User: What surface does this nanobody cover on its target, a bacterial virulence factor domain-containing protein?

Target: MAQFTILYWQDIPSLVEARAGRKRAKIQLSDRFQELIDSVAMRKGLFGTDSYLEEWRKGSPEQCDGSPEEVARAVADDLEARYESIEAEAMAAAIAARKATNKSD

Starting nanobody: QVQLVESGGGLVQAGGSLRLSCAASGRTDSIYLMGWFRQAPGKEREFVAAIFLRSGSTYYADSVKGRFTISRDNAKNTVYLQMNSLKPEDTAVYYCAAFSLDTDSDDGPDRTIYWGQGTQVTVSS

Predicted starting complex, target first:
């Protein structure tokens, strides 16, 4: 049994960590996830503000069968496989947020 | 824990160029973004350019797009700002910033922004 957590910027994942006792494993997601974070932050006007840094968060811990290494790999592979839906959701939210702020100018 | 040293500022005629450098030292392993901000007298500090260190992606304020280029040298932990076609409106103190995120804490991620001391850029018309 291992417990895993995902590090997010807003709702975009970046890193998977899994733990069992003193054992832990981490997997950094591919560069496209960081590029998505950057793009969304720029579109939302958060880039270069304190709010950008404050959007990093850890998700709730979840239990999963397997070693930390096996769990971290499986979760990371699932996130990589779902990249396109994650991108679509994040971009839709960023476009809606930008329209709301752009009306003030 | 992180020290940032800017260099390359000075006085230049409108239309000219300058190249700023920012060297990071100390515990740099948690830095994921470096960038440049500027502050003119009587104004708020504003974003200029940034580069994400893992991806290499670059971002620019609208006022500098096409004129300024941010780049990095990973081996030297250094970022550069090439400033071309300078205008009097670019006159400001330019600050290097490094955004740090430490993910090893059990209580949640630790977030820190490190700032340099600034370097003056003055563009005369």
């Amino acid at each position: 049994m291992a417990q895993f957590t995902i590090l997010y910027w807003q709702d975009i994942p970046s890193l998977v960590e899994a733990r069992a006792g003193r054992k832990r494993a981490k997997i950094q997601l591919s560069d496209r996830f960081q590029e998505l974070i950057d793009s969304v932050a720029m579109r939302k006007g958060l880039f270069g503000t304190d709010s950008y840094l404050e959007e990093w968060r850890k998700g709730s811990p979840e239990q999963c069968d397997g070693s930390p290494e096996e769990v971290a790999r499986a979760v990371a592979d699932d996130l990589e496989a779902r990249y396109e839906s994650i991108e679509a959701e994040a971009m839709a939210a960023a476009i809606a947020a930008r329209k709301a702020t752009n009306k003030s100018d | 824990q992180v020290q940032l040293v800017e260099s390359g500022g000075g006085l230049v005629q409108a239309g000219g160029s300058l190249r700023l450098s920012c060297a990071a030292s100390g515990r740099t392993d948690s830095i994921y973004l470096m960038g440049w901000f500027r502050q003119a007298p009587g104004k708020e500090r504003e974003f200029v350019a940034a580069i994400f260190l893992r991806s290499g992606s670059t971002y620019y304020a609208d006022s500098v797009k096409g004129r300024f280029t941010i780049s990095r040298d990973n081996a030297k932990n250094t970022v550069y700002l090439q400033m071309n076609s300078l205008k009097p409106e670019d006159t400001a103190v330019y600050y290097c910033a490094a955004f740090s995120l430490d993910t090893d804490s059990d209580d949640g991620p630790d977030r820190t922004i490190y700032w340099g001391q600034g370097t003056q850029v003055t563009v005369s018309s």

Advisor: It spans the target's helical residues Asp38, Met42, Tyr52 and Leu53, the loop at Phe47 and Gly48, and strands bearing Leu7, Leu15, Lys26 and Trp56. Numbering is sequential along each chain, with no antibody scheme. Every structure and binding verdict here comes from computation, not measurement.

User: The first round is L101M. The binder's CDR3 Leu101 rests on target Trp56. How does recognition change?

Advisor: Predicted recognition is essentially unchanged, so leucine stays. Methionine only grazes target Ser14 and Gln28, and losing the tryptophan contact seems to cost little here.

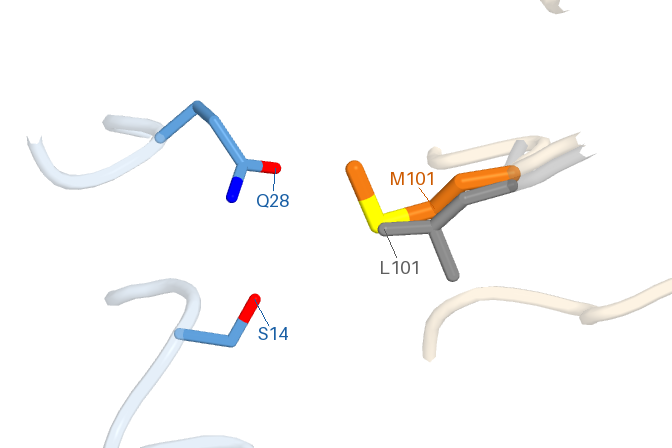
L101M with target Ser14 and Gln28, the old binder overlaid on the new pose; close-ups show old side chains gray, new ones orange and target residues blue. Throughout, dashed lines are the polar contacts of just the one model drawn; only those that persist from model to model count as bonds in the text.

User: In CDR2, Ser57 brushes target Glu35 and Asp38. In what direction, if any, does S57N move binding?

Advisor: Predicted binding stays put, and serine remains. Asparagine hydrogen-bonds to target Glu35, but binder Phe52 leaves target Gln34, perhaps cancelling the gain.

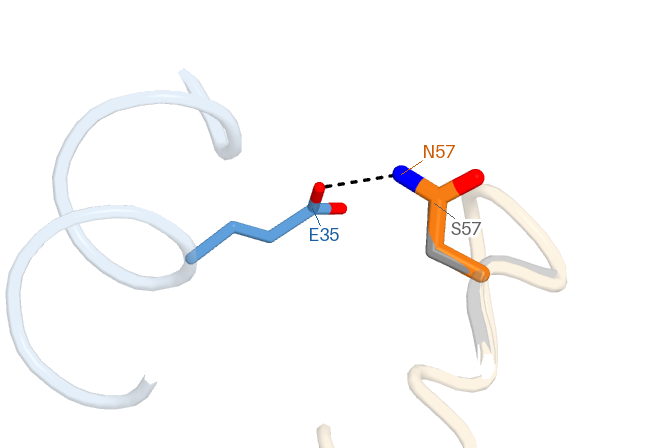
S57N with target Glu35, the old binder overlaid on the new pose.

User: CDR3's Ile113 lies against target Leu53. Is the binder worse after I113L?

Advisor: Yes, it is predicted to bind worse, and the edit is dropped. No reliable pose emerges. Leucine is similarly greasy but branches farther from the backbone, so shape may matter.

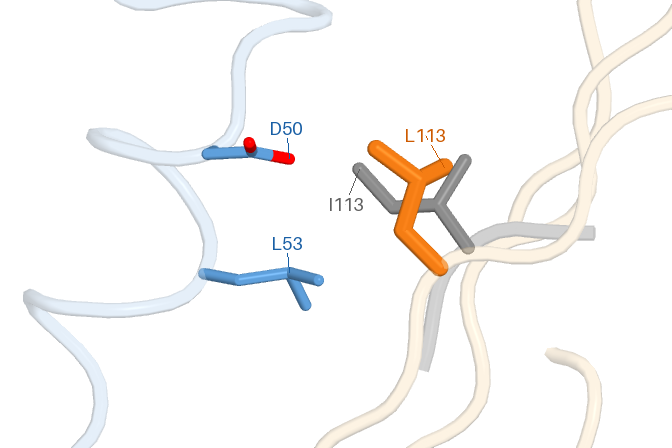
I113L with target Asp50 and Leu53.

User: CDR2's Arg54 touches target Gln28, salt-bridges Asp31 and hydrogen-bonds to the Leu29 backbone. How does R54K alter recognition?

Advisor: Modelled recognition is about the same, and arginine stays. Lysine keeps the charge but makes no lasting contact, suggesting those specific bonds add little in this pose.

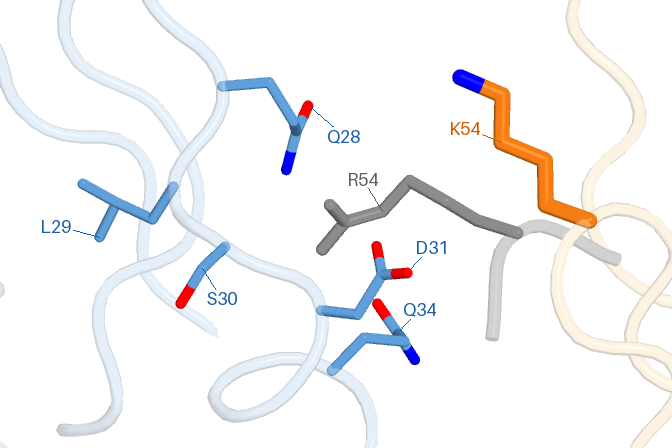
R54K with target Gln28, Leu29, Ser30, Asp31 and Gln34.

User: R54L/Y59I replaces that arginine and CDR2's Tyr59, which hydrogen-bonds to target Asp38 and packs against it and Met42. Which way does binding move?

Advisor: Downward in the prediction, so neither is kept. The complex has no dependable pose. Removing two polar groups near acidic target residues may be responsible, but their effects cannot be separated.

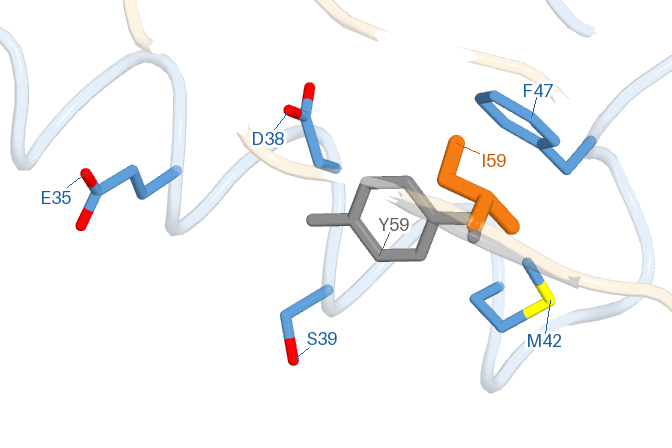
Y59I with target Glu35, Asp38, Ser39, Met42 and Phe47, the variant overlaid on the earlier pose.

User: In CDR3, Thr103 touches target Leu15 and hydrogen-bonds with Lys26 and, through backbone, Lys58. Arg111 lies on target Leu53 and Glu54. Is the binder worse after T103Y/R111Y?

Advisor: No, it is predicted to bind far better and becomes the working design. Binder Tyr103 packs on target Leu7, Leu15 and Gln28, hydrogen-bonds to Ser14 and Gln34, and makes a backbone bond with Lys26. Binder Tyr111 covers target Tyr52 and Leu53.

The pose shifts too: binder Tyr32 gains a hydrogen bond to target Asp38, while binder Phe99 leaves target Tyr52. Tyrosine plausibly suits these surfaces by covering hydrophobic patches while offering a hydroxyl to polar neighbours, though neither edit can be credited alone.

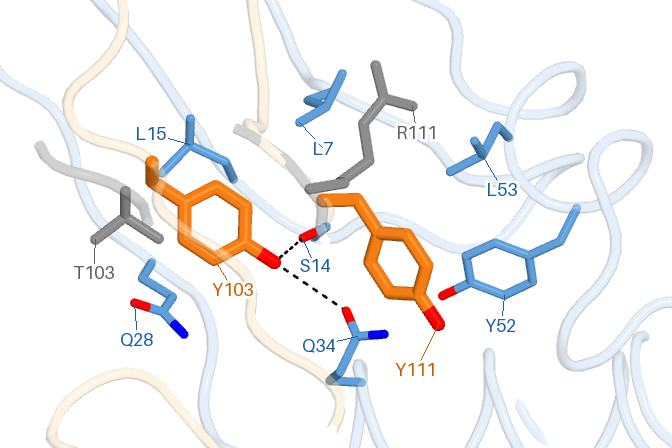
T103Y/R111Y with target Leu7, Ser14, Leu15, Gln28, Gln34, Tyr52 and Leu53, the old binder overlaid on the new pose.

User: CDR2's Ser55 hydrogen-bonds to target Glu35. What does S55H do to recognition?

Advisor: Predicted recognition worsens, so serine stays. Histidine instead touches and hydrogen-bonds to target Asp31. The small hydroxyl probably fits beside the glutamate better than a ring can.

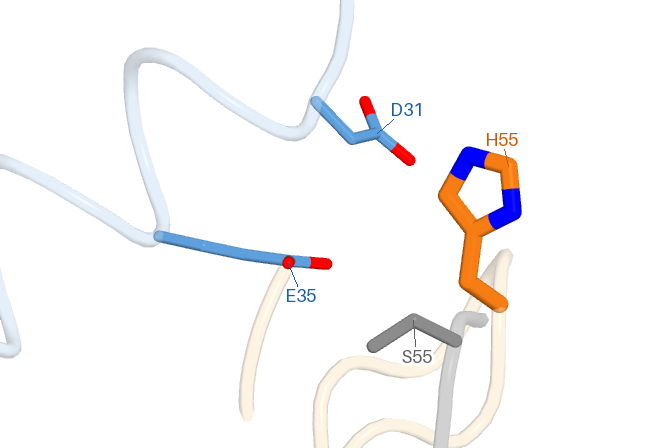
S55H with target Asp31 and Glu35.

User: CDR3's Gly108 has no consistent target contact. Where does G108L take binding?

Advisor: Upward, by prediction, and it joins the working design. Leucine packs against target Trp56 and Arg57, likely burying surface that glycine cannot cover.

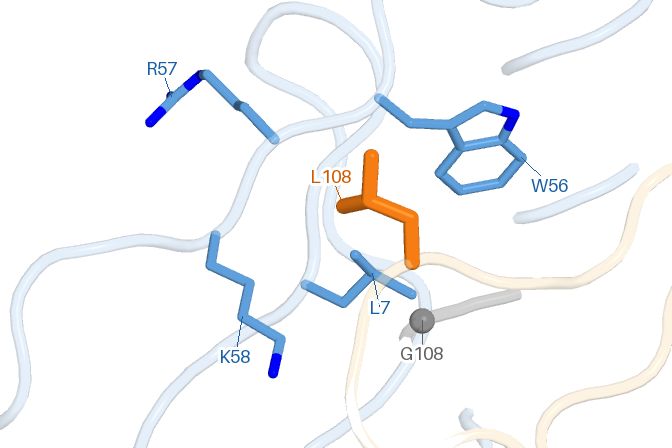
G108L with target Leu7, Trp56, Arg57 and Lys58.

User: CDR3's Phe99 now sits against target Phe47. Does F99G make a worse binder?

Advisor: Yes, predicted binding is weaker, and phenylalanine stays. Glycine has no stable contact, so it probably leaves a gap where two aromatic rings meet, and it may loosen the loop.

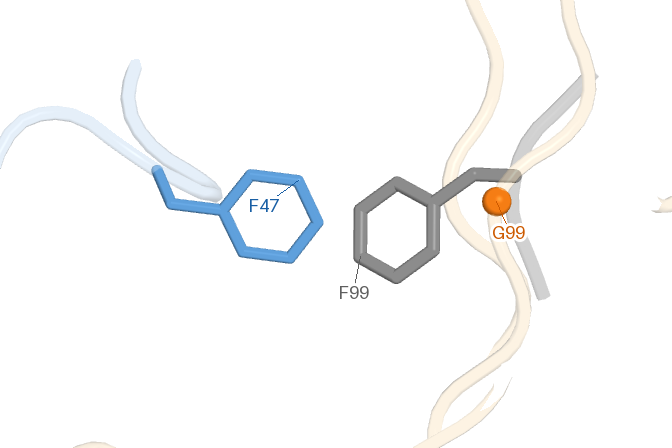
F99G with target Phe47.

User: Binder Leu101 now packs on target Gln34 and Trp56. How does L101Y affect recognition?

Advisor: Recognition worsens in the model, so the edit is dropped. Tyrosine keeps both contacts and hydrogen-bonds to target Gln34 and Tyr52, but binder Ile113 loses target Gly48. Methionine's earlier neutral result suggests the rigid ring may be the difficulty, although the pose has since changed.

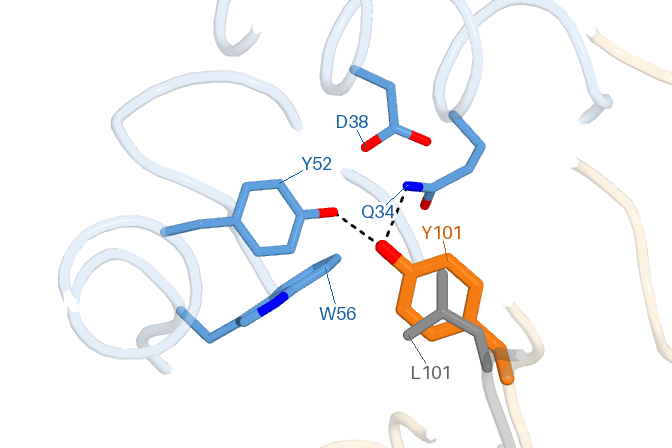
L101Y with target Gln34, Asp38, Tyr52 and Trp56.

User: CDR1's Leu33 touches target Asp38 and Phe47, and binder Tyr59 rests on target Met42. Which direction does L33W/Y59S send binding?

Advisor: The predicted direction is down, and both are discarded. Tryptophan adds target Met42 and a hydrogen bond to Asp38, while serine merely skims Ser39 and Arg43. Binder Tyr32 loses its bonds to target Gln34 and Asp38. Crowding by tryptophan could explain that, but the serine may also contribute.

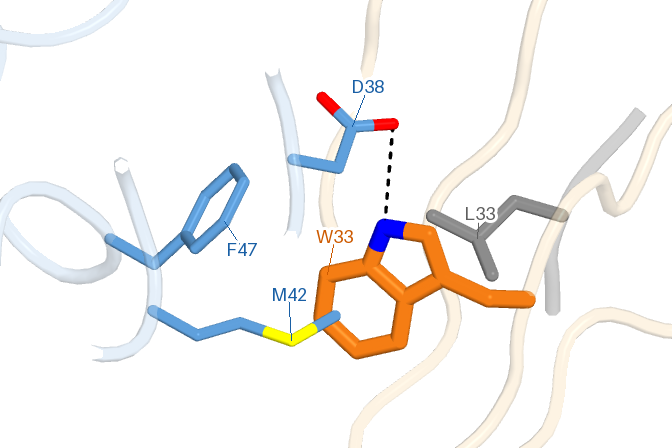
L33W with target Asp38, Met42 and Phe47.

User: L33F/Y103S changes the same leucine and binder Tyr103, which covers target Leu7, Leu15 and Gln28 and has a backbone bond with Lys26. Is the result a worse binder?

Advisor: Yes, it is predicted to bind far worse, and neither edit survives. No trustworthy pose is found. Serine cannot replace the tyrosine's broad packing, and phenylalanine may crowd its site; either or both could be responsible.

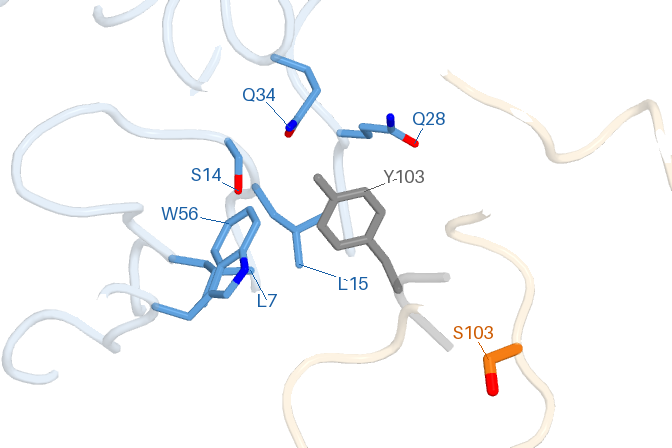
Y103S with target Leu7, Ser14, Leu15, Gln28, Gln34 and Trp56, the variant overlaid on the earlier pose.

User: Binder Arg54 salt-bridges target Asp31. CDR3's Asp106 salt-bridges target Arg19 and Arg24, has a backbone bond with Lys58 and sits near the like-charged Glu17. How does R54F/D106H alter recognition?

Advisor: Computed recognition worsens, so both are rejected. Phenylalanine hardly reaches target Asp31, and histidine only brushes Lys26. Binder Asp107 gains a salt bridge to target Lys58, apparently too little to offset the lost charge pairs. Neither edit can be singled out.

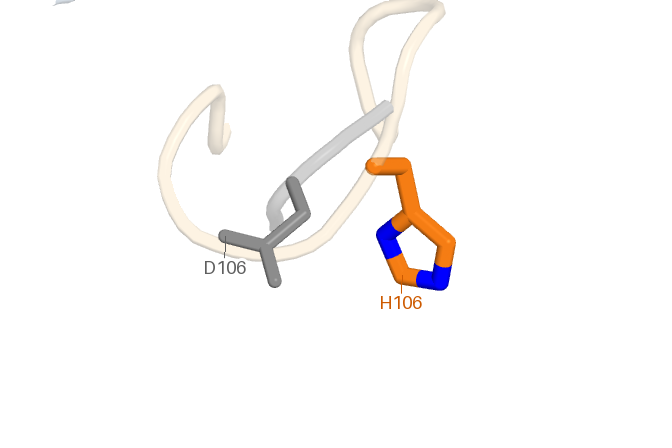
D106H, the old binder overlaid on the new pose, with no target residue near enough to draw.

User: With binder Leu33 still on target Asp38 and Phe47, does L33Y alone move binding?

Advisor: It moves predicted binding downward, and is dropped. Tyrosine adds target Met42, but binder Tyr32 loses its bond to target Gln34, and binder Tyr32 and Phe52 both stop packing on target Asp38. As with tryptophan, a large ring seems to disturb its neighbours.

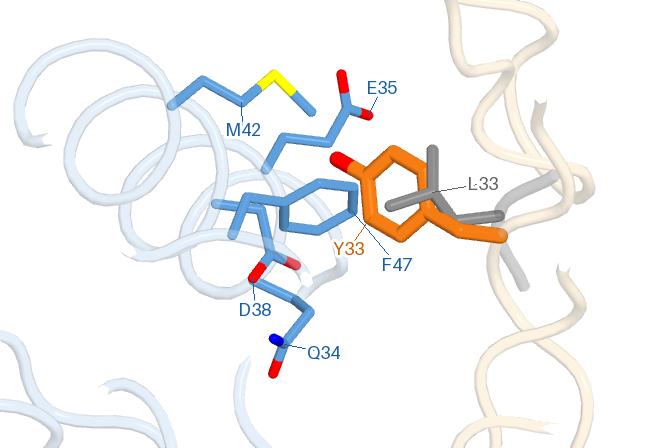
L33Y with target Gln34, Glu35, Asp38, Met42 and Phe47.

User: CDR1's Tyr32 packs against and hydrogen-bonds to target Gln34 and Asp38. Is the binder worse with Y32H?

Advisor: Yes, weaker binding is expected, and tyrosine stays. Histidine retains only the bond to target Asp38, probably because it is too short to engage both helix residues.

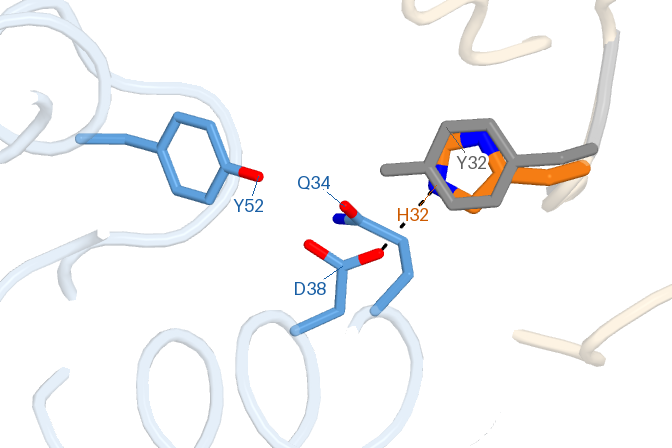
Y32H with target Gln34, Asp38 and Tyr52.

User: How does recognition respond to L33I, again at the leucine touching target Asp38 and Phe47?

Advisor: Predicted recognition improves, and isoleucine enters the working design. It touches the same two residues. Elsewhere, binder Ala50 gains target Met42 and binder Tyr103 gains target Ser14 and Trp56, while binder Leu108 leaves target Arg57. Different branching may let the interface settle without the bulk of a ring.

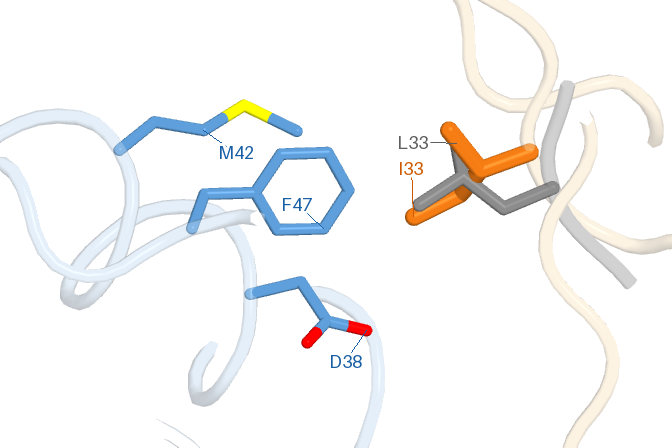
L33I with target Asp38, Met42 and Phe47.

User: Binder Ile113 now rests on target Gly48. Which way does I113L move binding in this setting?

Advisor: Downward again in the prediction, so isoleucine stays. Leucine touches the same glycine, and the contacts do not explain the difference.

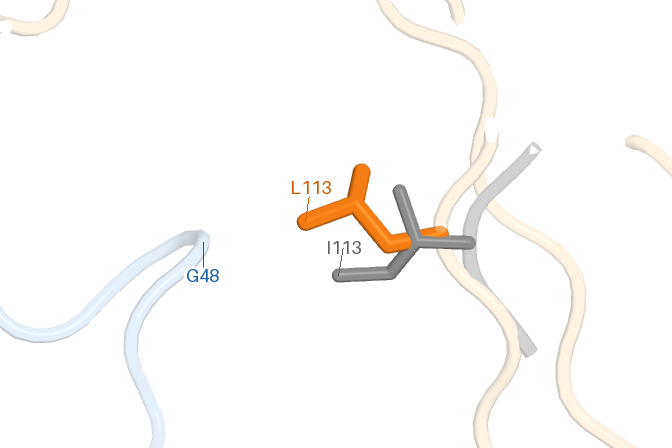
I113L with target Gly48.

User: Binder Tyr59 now packs on target Met42 and Arg43. Does Y59R leave a worse binder?

Advisor: No, it is predicted to bind better and is carried forward. Arginine still lies on target Met42 and hydrogen-bonds to Ser39, while binder Tyr103 regains a bond to target Ser14. A long stem with a polar tip probably suits this mixed surface.

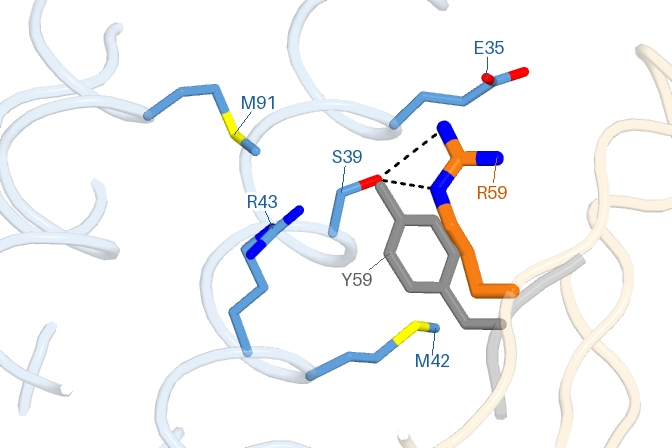
Y59R with target Glu35, Ser39, Met42, Arg43 and Met91.

User: Which design is best overall?

Advisor: The one carrying L33I/Y59R/T103Y/L108 in place of glycine and Tyr111 in place of arginine: in full, L33I/Y59R/T103Y/G108L/R111Y. It has a confidently modelled interface and is predicted to bind far better than the start.

Final nanobody: QVQLVESGGGLVQAGGSLRLSCAASGRTDSIYIMGWFRQAPGKEREFVAAIFLRSGSTRYADSVKGRFTISRDNAKNTVYLQMNSLKPEDTAVYYCAAFSLDYDSDDLPDYTIYWGQGTQVTVSS

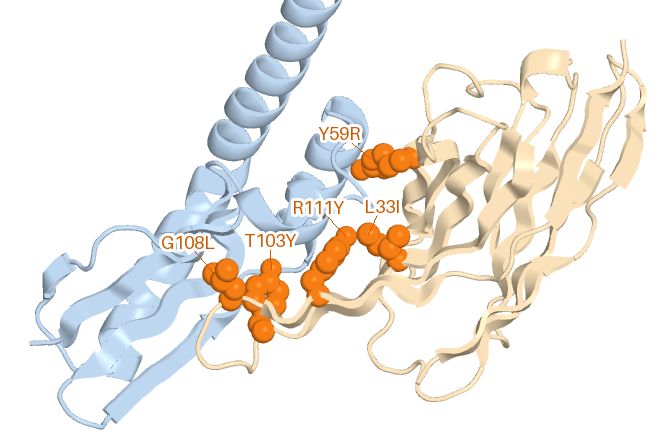
The whole final complex, with the target pale blue, the binder pale orange and side chains differing from the start as orange spheres.

User: What does this target want from a binder?

Advisor: The predictions favor hydrophobic coverage edged with well-placed polar groups. In CDR3, that means Tyr103 on the target's strands and Tyr111 over target Tyr52 and Leu53, supported as a pair. It also means binder Leu101 and Leu108 against target Trp56, and binder Phe99 and Ile113 at the target's Phe47–Gly48 loop.

Along the target's helix, they favor binder Tyr32 bridging Gln34 and Asp38, a compact Ile33 beside it, a small Ser55 at target Glu35, and Arg59 across target Ser39 and Met42. Binder position 54 tolerates lysine in the starting pose, while both paired edits removing its charge fare worse.

They disfavor aromatic rings at binder position 33, tyrosine at 101, histidine at 32 or 55, glycine at 99 and leucine at 113. Added contacts do not ensure better predicted binding, especially when neighbouring residues lose theirs.